# Mutating an antibody Fv against bacterial Archease

Target, bacterial Archease: MERYRLFDHTADVGMELFGKSKQELFSNAAAALTDIIFGGPGKDGGVIYRFEVKSSDIEMLLVEYLSELSYIMQVKRLVPARFTIEFTGENHLACNVSGEKFDPSVHGYQTEVKTVTYHKLIVERNSDGSYYARVILDV

Starting Fv, heavy and light variable domains: VH: EVQLQQSGGELAKPGASVKMSCKSSGYTFTSYEMHWAKQAAGAGLEWIGYILPGGSSTAYNAAFKGKATLAADKSSSTAYMAAAALTSEDSAVYYCAREDLYGLEYWGQGTTLTVSS VL: DVLMTQAPLTLPVSLGDQASISCRSSQALLYGNSNSYVEWYLQKPGQSPALLIYKTSKRASGVPDRFSGSGSGTDFTLKISRVEAEDLGVYYCFQDLQPIQTFGGGTKLEIK

Computed backbone of the complex, before any changes:
């Protein structure tokens, strides 16, 4: 099953996201963001960061989740290898991110993500119970 | 529990060099950045730089390039800061601090360097 | 380099007063949907610095709710709603958004 699809949107980058469940959708969203910023995952170097987000609805939750991951990747300089996501209530999740710290001798930033936008943001549940989302990133 | 234990105070003459240590425990030493800061008497905190012990990465405040050298010994889980060509302006308390998601959450107790006139 | 300018340099208070400390950056500290990632540290007399606030407004573990942070862009504020004796010391703002991390010059909170 296709996990995500990247596309250009004027000067920005878009993500179409697919998952059989909310957990898979959010895991695939994290992988897509990692691909955009770093060109692929890092190694599991024993760095583990944990955060929680909660929001009013699933669209806002997705944006806040991705915004926190963007901060972890670009400000705290983590190259993620693995994500562990637990939904702990209505529109409430906890995420453990494991990976390695950025090392310019090994890694590079492929794309700087400035903002996870609300532009054309949607999360839909399909008739077969699977999920689709679209997110536009300001780069 | 994460602990950072810094070496004892140093008394040095102008022109000498010093090497101070920061021994860590309670976490995987090679996985997190170790930051260093200087605090001269009556002055504020000044960021020196960091080292990532598991890799080859260092970064320095431009004011400390050529003055400070950061190093790490993986086998002893110990970070080091060396300072050369000491002057009275180098007299300060020097701190190590480990980075975490939320900032510099874990600090050593500081090492006092006194450079005699 | 981003210059972090704190005001006031010394803040005399009586216990129970509200205190307000400002920090201004020489460049906008804008990132993502959260506009700013400023940290605040307290150094009590004879102690190492300790993290109080991260991401501009979030309290570190164990920090009392009388501490609050706010701000965006270039202007940031730490507030203490009711100063207690244990709050005395020097407060530093800190940015790590730009490549070279920088501390503010410090604000000493002291008794009148």
């Amino acid at each position: 099953m296709e996990r995500y699809r990247l596309f250009d949107h004027t000067a920005d980058v878009g993500m179409e996201l697919f998952g059989k469940s909310k957990q898979e959708l959010f895991s695939n969203a994290a992988a897509a963001l990692t691909d955009i910023i770093f060109g692929g995952p890092g190694k599991d170097g024993g760095v583990i960061y944990r955060f929680e987000v909660k929001s009013s609805d699933i669209e806002m939750l997705l944006v806040e989740y991705l915004s926190e991951l963007s901060y972890i990747m670009q400000v705290k300089r983590l190259v993620p290898a693995r994500f562990t996501i637990e939904f702990t209530g209505e529109n409430h999740l906890a995420c453990n991110v494991s990976g390695e710290k950025f090392d310019p001798s090994v890694h590079g930033y492929q794309t700087e993500v400035k903002t996870v936008t609300y532009h054309k943001l949607i999360v839909e549940r399909n008739s077969d119970g699977s999920y689709y989302a679209r997110v536009i990133l300001d780069v | 529990e994460v602990q950072l234990q810094q070496s004892g105070g140093e008394l040095a003459k102008p022109g000498a060099s010093v090497k101070m240590s920061c021994k860590s425990s309670g976490y995987t030493f090679t996985s997190y950045e170790m930051h260093w800061a200087k605090q001269a008497a009556g002055a504020g905190l000044e960021w020196i730089g960091y080292i990532l012990p598991g890799g080859s990465s260092t970064a320095y405040n431009a004011a400390f390039k050529g003055k400070a050298t950061l190093a790490a010994d993986k086998s002893s889980s110990t970070a080091y800061m060396a300072a050369a060509a000491l002057t009275s302006e180098d007299s300060a308390v020097y701190y190590c601090a480990r980075e975490d998601l939320y900032g510099l959450e874990y600090w050593g107790q500081g090492t006092t360097l006194t450079v005699s006139s | 380099d981003v210059l972090m300018t704190q005001a006031p340099l010394t803040l005399p208070v009586s216990l129970g007063d509200q205190a307000s400390i400002s920090c201004r950056s020489s460049q906008a500290l804008l990132y993502g949907n959260s506009n700013s990632y400023v940290e605040w540290y307290l150094q009590k007399p004879g102690q190492s610095p300790a993290l109080l606030i991260y991401k501009t407004s979030k309290r570190a573990s164990g920090v009392p709710d009388r501490f609050s942070g706010s701000g965006s862009g270039t202007d940031f504020t730490l507030k203490i709603s009711r100063v207690e004796a244990e709050d005395l010391g020097v407060y530093y703002c800190f940015q790590d958004l730009q490549p070279i991390q920088t501390f503010g010059g410090g604000t000493k909170l002291e008794i009148k």

The site centers on a helical stretch of the target from Ser67 to Lys76, with Arg77 just beyond. Around it lie strand residues such as Tyr49 and Phe51, the Gly45 to Val47 loop, Lys101, and Val113 to Thr115.

Antibody residues are marked heavy or light and numbered sequentially along each chain. Each design is built on, and compared with, the best so far, called the working design. All structures and effects on binding are computed estimates, and none has been tested experimentally.

## Design 1: heavy p.Glu99Gly

Heavy Glu99, in CDR-H3, only grazes target Tyr49 and Lys76. With glycine there, predicted affinity falls sharply, and the mutation is dropped.

The variant has no reliable modeled pose. Such faint contacts do not explain the loss, though glycine may loosen the loop, and it removes a negative charge near a target lysine.

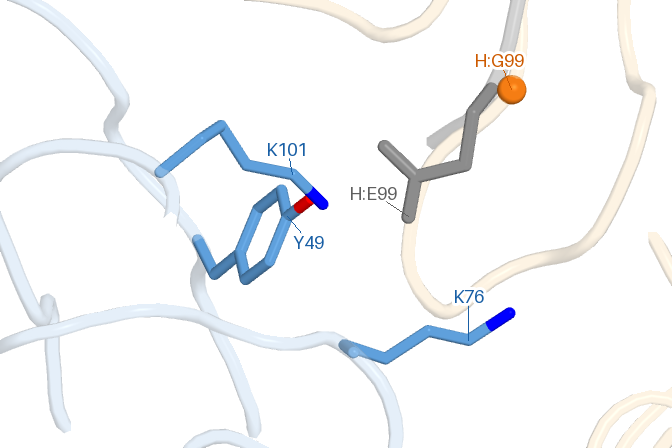
Heavy p.Glu99Gly overlaid on the earlier pose near target Tyr49, Lys76 and Lys101, with the old side chain gray, the new one orange and target residues blue. Only one of the repeated predictions is pictured each time, with dashes for its possible hydrogen bonds; the text follows the consensus of the predictions, so the two can differ.

## Design 2: heavy p.Leu52Phe

In CDR-H2, heavy Leu52 rests against target Lys101. The phenylalanine variant is predicted to bind better and becomes the working design.

Heavy Phe52 keeps the same partner, while heavy Leu101 loses contact with target Tyr71. A flat ring probably offers the lysine's long hydrocarbon stem a better surface than branched leucine does.

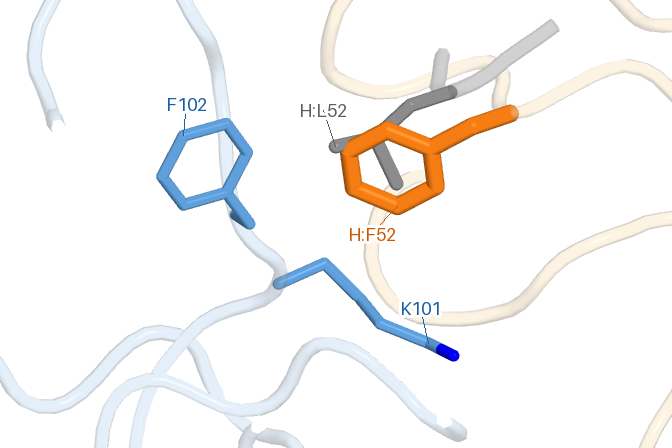
Heavy p.Leu52Phe with target Lys101 and Phe102.

## Design 3: light p.Tyr37Met

Light Tyr37, in CDR-L1, hydrogen-bonds to target Glu68 and lies against both Glu68 and Tyr71. Methionine scores far below the working design and is discarded.

No dependable pose emerges. Methionine is hydrophobic but has neither a rigid ring nor a hydroxyl, so it likely cannot serve both target residues as tyrosine does.

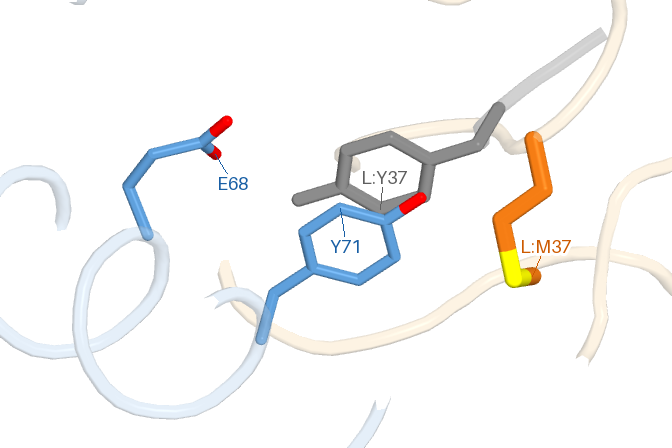
Light p.Tyr37Met overlaid on the earlier pose, beside target Glu68 and Tyr71.

## Design 4: light p.Asp96Glu

Light Asp96, in CDR-L3, forms a salt bridge with target Lys76. Predicted affinity rises with glutamate, and this mutation joins heavy Phe52 in the working design.

The bridge persists, and heavy Glu99 now forms its own to the same lysine. Heavy Asp100 gains a backbone hydrogen bond to target Lys76, while heavy Leu101 gives up its contacts there and returns to target Tyr71. The extra methylene may position the lysine so that acids from both chains can reach it.

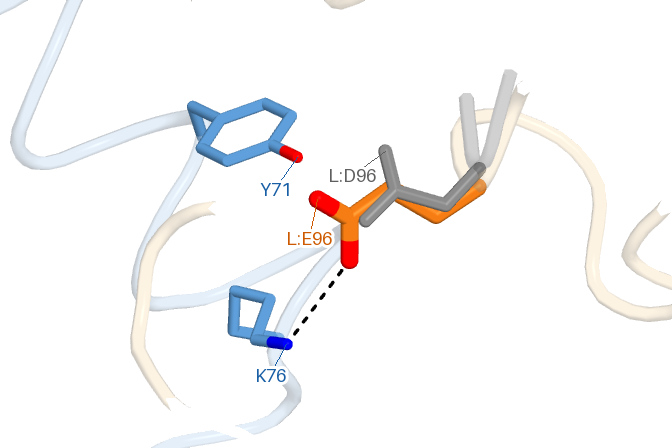
Light p.Asp96Glu with target Tyr71 and Lys76.

## Design 5: light p.Tyr31Phe

Light Tyr31, in CDR-L1, lies across target Ser70, Tyr71 and Val75. It hydrogen-bonds to the Ser70 and Gln74 side chains and the Ser70 and Tyr71 backbone of the target. Phenylalanine is predicted to bind worse, so tyrosine stays.

The ring keeps its packing partners, but the hydrogen bonds vanish, along with some packing elsewhere. Since only a hydroxyl is removed, that group probably anchors the ring to the helix.

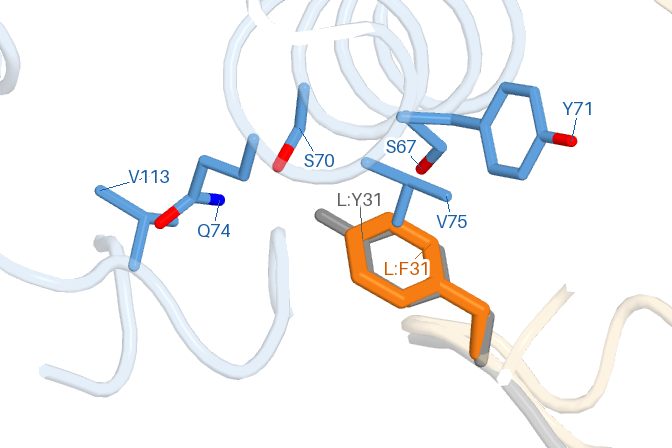
Light p.Tyr31Phe among target Ser67, Ser70, Tyr71, Gln74, Val75 and Val113.

## Design 6: heavy p.Ser31Arg/p.Tyr50Val/p.Asp100Pro and light p.Tyr37Val

Heavy Ser31, in CDR-H1, hydrogen-bonds to the target Gly45 backbone and touches Gly46 and Val47. Heavy Tyr50 hydrogen-bonds to target Arg77, the heavy Asp100 backbone bonds to target Lys76, and light Tyr37 holds target Glu68 and Tyr71. The combination scores far below the working design and is set aside.

The complex cannot be modeled with confidence. Two tyrosines are lost, proline constrains CDR-H3, and arginine adds positive charge opposite a site with several basic residues. Any of these could contribute.

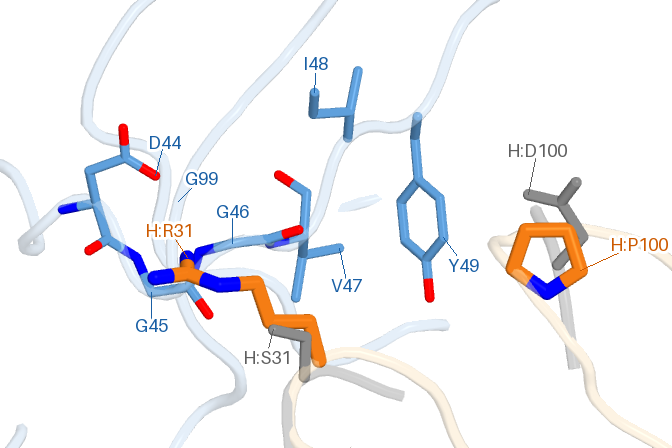
Heavy p.Ser31Arg/p.Asp100Pro overlaid on the earlier pose, with target Asp44 to Tyr49 and Gly99.

## Design 7: heavy p.Ser31Asn/p.Glu105Asp and light p.Ser34Gly/p.Ile100Pro

Of these residues, only heavy Ser31 steadily touches the target, along Gly45 to Val47. Heavy Glu105 is in CDR-H3, light Ser34 in CDR-L1 and light Ile100 in CDR-L3. This variant is predicted to bind better, and all four mutations enter the working design.

Heavy Asn31 rests on target Gly46 and hydrogen-bonds to its backbone; the other three still make no steady contact. Heavy Phe52 reaches target Val47 and heavy Leu101 recovers its contacts with target Lys76, while heavy Tyr32 loses target Val47 to Tyr49. An amide suits exposed backbone, and glycine and proline may reshape their loops, but no single mutation can be credited.

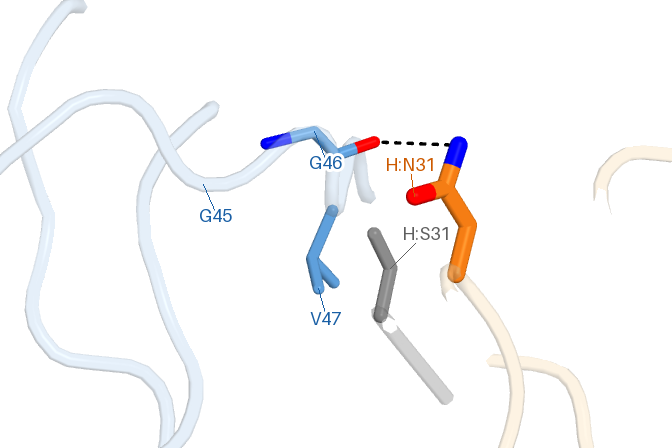
Heavy p.Ser31Asn beside target Gly45, Gly46 and Val47.

## Design 8: heavy p.Asn31Lys/p.Phe52Lys and light p.Tyr31Thr/p.Tyr37Phe

Heavy Asn31 meets target Gly46, and heavy Phe52 covers target Val47 and Lys101. Light Tyr31 and Tyr37 grip the target helix through rings and hydroxyls. Predicted affinity falls steeply, and the working design stands.

No convincing pose is found. A lysine at heavy 52 might repel target Lys101, threonine is much shorter than tyrosine, and phenylalanine lacks the hydroxyl for target Glu68. These effects cannot be separated.

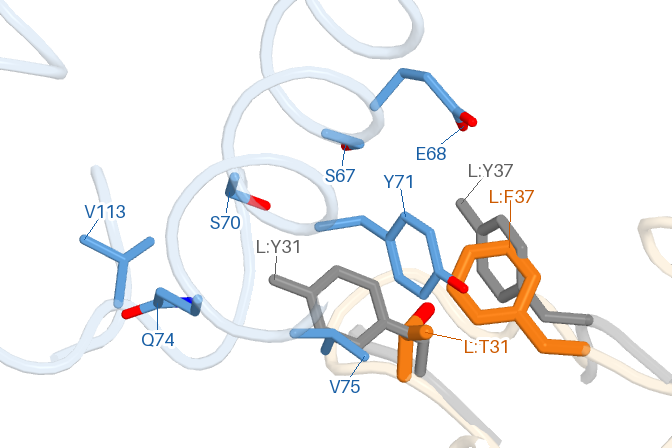
Light p.Tyr31Thr/p.Tyr37Phe overlaid on the earlier pose, with target Ser67, Glu68, Ser70, Tyr71, Gln74, Val75 and Val113.

## Design 9: heavy p.Glu33Trp/p.Tyr50Asn/p.Tyr102His and light p.Tyr37Phe

Heavy Glu33 forms salt bridges with target Arg77 and Lys101, and heavy Tyr50 also engages Arg77. Heavy Tyr102 nestles against target Phe51, Glu68 and Tyr71 and, like light Tyr37, hydrogen-bonds to Glu68. The variant is predicted to bind much worse and is not kept.

Its placement on the target is uncertain. Replacing an acid between two basic residues with bulky tryptophan, while removing both hydroxyls at target Glu68, plausibly disrupts two polar patches at once. The individual costs are unknown.

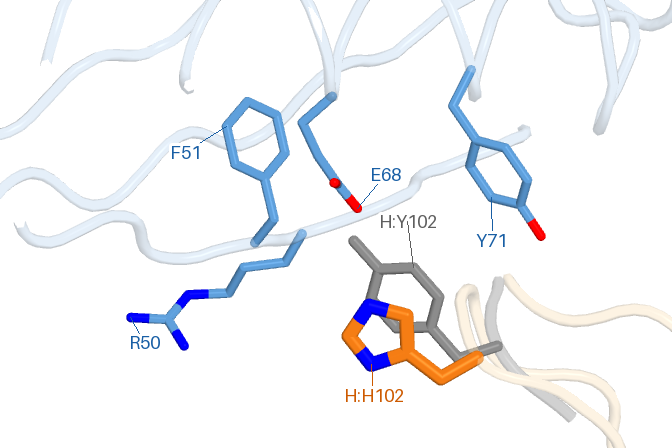
Heavy p.Tyr102His with target Arg50, Phe51, Glu68 and Tyr71.

## Design 10: light p.Tyr37Ile

Light Tyr37 still bonds to target Glu68 and sits against it and Tyr71. Isoleucine scores far below the working design, so tyrosine remains.

Light Ile37 touches target Tyr71 but no longer reaches Glu68. Heavy Tyr102 loses target Phe51, and a new salt bridge from heavy Glu99 to target Lys101 evidently does not compensate. As with methionine, hydrophobic bulk seems insufficient, although no single mutation separates the value of the ring from that of the hydroxyl.

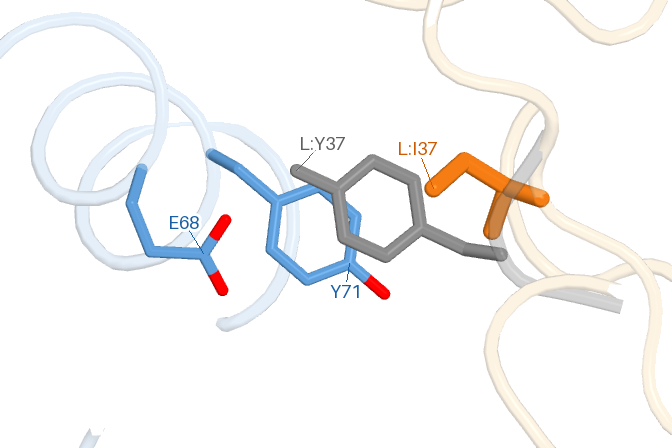
Light p.Tyr37Ile beside target Glu68 and Tyr71.

## Design 11: heavy p.Glu99Ala and light p.Leu30Val/p.Tyr31Phe/p.Glu96Asp

Heavy Glu99 and light Glu96 both pair with target Lys76. Light Tyr31 bonds to the target helix, while its neighbor light Leu30 has no steady contact. Predicted affinity falls a long way, and none of the four is retained.

Heavy Ala99 loses the salt bridge and light Phe31 its hydrogen bonds, while light Val30 stays clear of the target. Light Asp96 keeps its bridge and adds a backbone hydrogen bond with target Tyr71. Elsewhere, heavy Glu33 loses its bridge to target Arg77. Designs 1, 4 and 5 suggest that costs at three of these positions may be adding up.

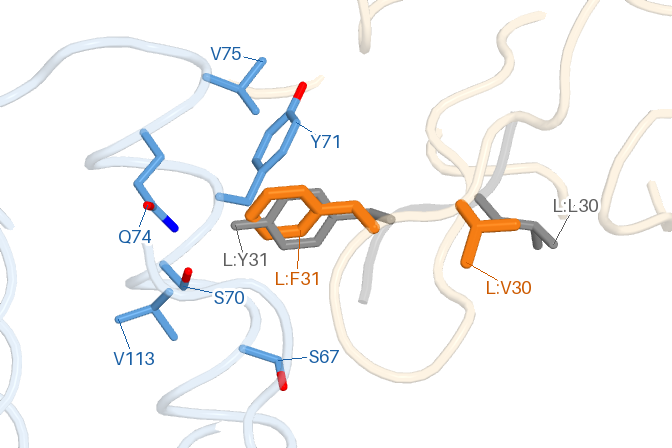
Light p.Leu30Val/p.Tyr31Phe with target Ser67, Ser70, Tyr71, Gln74, Val75 and Val113.

## Design 12: heavy p.Leu101Phe

Heavy Leu101, in CDR-H3, fits among target Tyr49, Ile72 and Lys76, with a backbone hydrogen bond to the lysine. Phenylalanine is predicted to bind worse and is left behind.

The ring keeps those neighbors and also reaches target Val47, Leu78 and Lys101, but the hydrogen bond disappears. Heavy Phe52 loses target Val47, and heavy Asn31 shifts off target Gly46 toward Gly45 and Val47. The larger side chain may gain its contacts by displacing groups that already fit well.

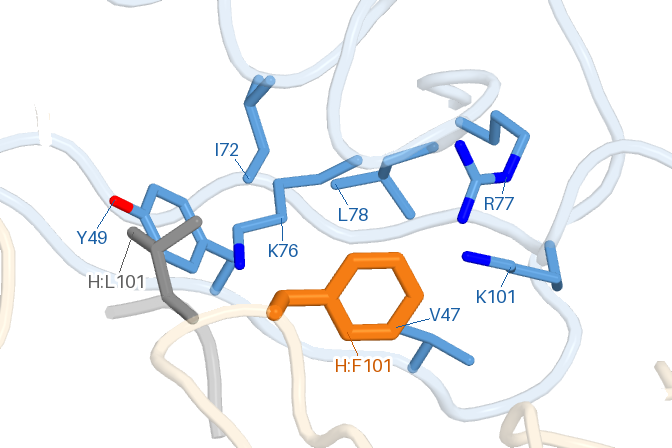
Heavy p.Leu101Phe among target Val47, Tyr49, Ile72, Lys76, Arg77, Leu78 and Lys101.

## Design 13: light p.Tyr31Gln

Light Tyr31 packs and hydrogen-bonds along the target helix between Ser70 and Val75. With glutamine, the variant scores below the working design, which is unchanged.

Light Gln31 touches only target Tyr71 and makes none of the former hydrogen bonds, though light Asn35 gains one to target Glu64. Taken with phenylalanine, this suggests that the position needs a polar tip held in place by a ring.

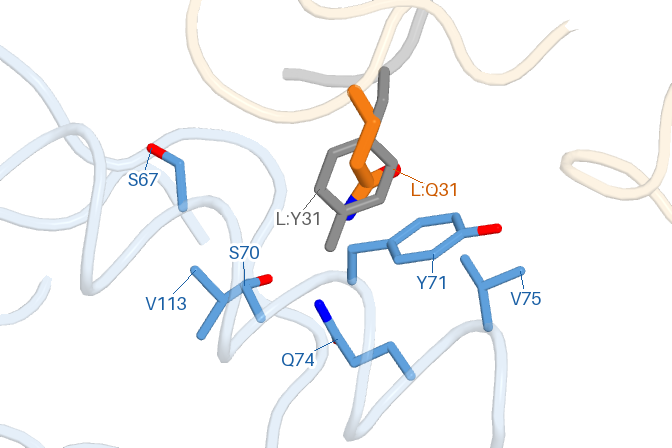
Light p.Tyr31Gln with target Ser67, Ser70, Tyr71, Gln74, Val75 and Val113.

## Design 14: light p.Gly32Val

Light Gly32, in CDR-L1, just brushes target Lys114 and Thr115. Predicted affinity falls with valine, and glycine is kept.

Light Val32 settles against both residues, so the contacts do not account for the decline. Its branched side chain may strain a loop shape that glycine adopts easily.

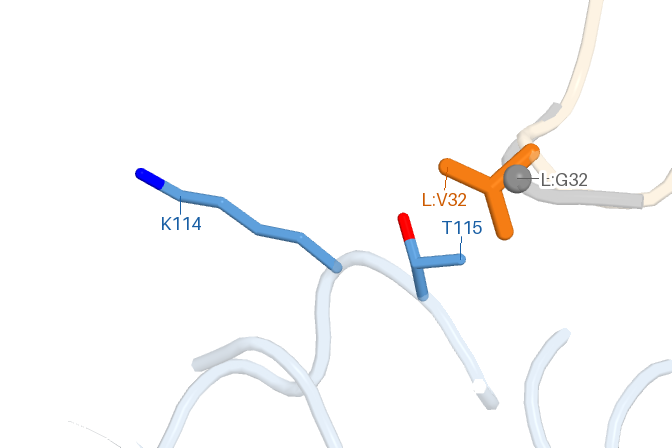
Light p.Gly32Val beside target Lys114 and Thr115.

## The final design

Design 7 is the best overall, carrying heavy p.Ser31Asn/p.Leu52Phe/p.Glu105Asp and light p.Ser34Gly/p.Asp96Glu/p.Ile100Pro. It is predicted to bind far better than the starting Fv, and its interface is modeled with confidence.

Final sequences: VH: EVQLQQSGGELAKPGASVKMSCKSSGYTFTNYEMHWAKQAAGAGLEWIGYIFPGGSSTAYNAAFKGKATLAADKSSSTAYMAAAALTSEDSAVYYCAREDLYGLDYWGQGTTLTVSS VL: DVLMTQAPLTLPVSLGDQASISCRSSQALLYGNGNSYVEWYLQKPGQSPALLIYKTSKRASGVPDRFSGSGSGTDFTLKISRVEAEDLGVYYCFQELQPPQTFGGGTKLEIK

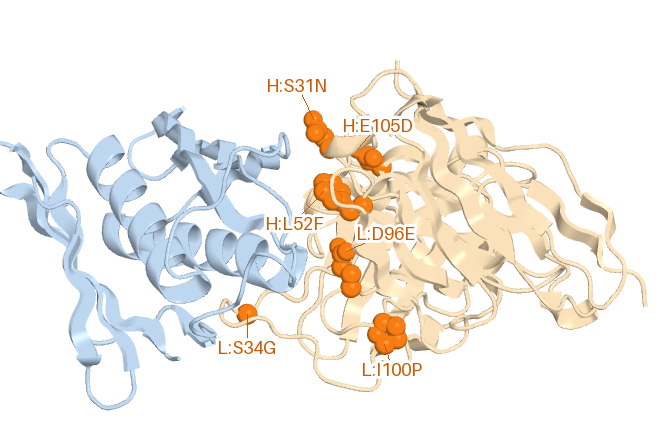
The final complex, with the target pale blue, the Fv pale orange and side chains that differ from the start as orange spheres.

## What this target wants from a binder

On the target helix, the predictions favor tyrosines that both pack and hydrogen-bond: light Tyr31 at target Ser70, Tyr71, Gln74 and Val75, and light Tyr37 at target Glu68 and Tyr71. Heavy Tyr102 plays a similar role at target Glu68, though it is never changed alone.

They also favor acids facing the target's basic residues, with glutamate at light 96 and heavy 99 for Lys76. Phenylalanine at heavy 52 suits target Val47 and Lys101, while leucine at heavy 101 suits target Tyr49 and Ile72. The model further places heavy Glu33 and Tyr50 at target Arg77, heavy Asn31 at target Gly46, light Lys55 at target Glu68 and light Leu97 at target Tyr71 and Val75, but none of these is tested in isolation.

The predictions argue against replacing either of these light-chain tyrosines, removing the acid at heavy 99, or adding bulk at heavy 101 or light 32. Extra contact at those last two positions comes with weaker predicted binding.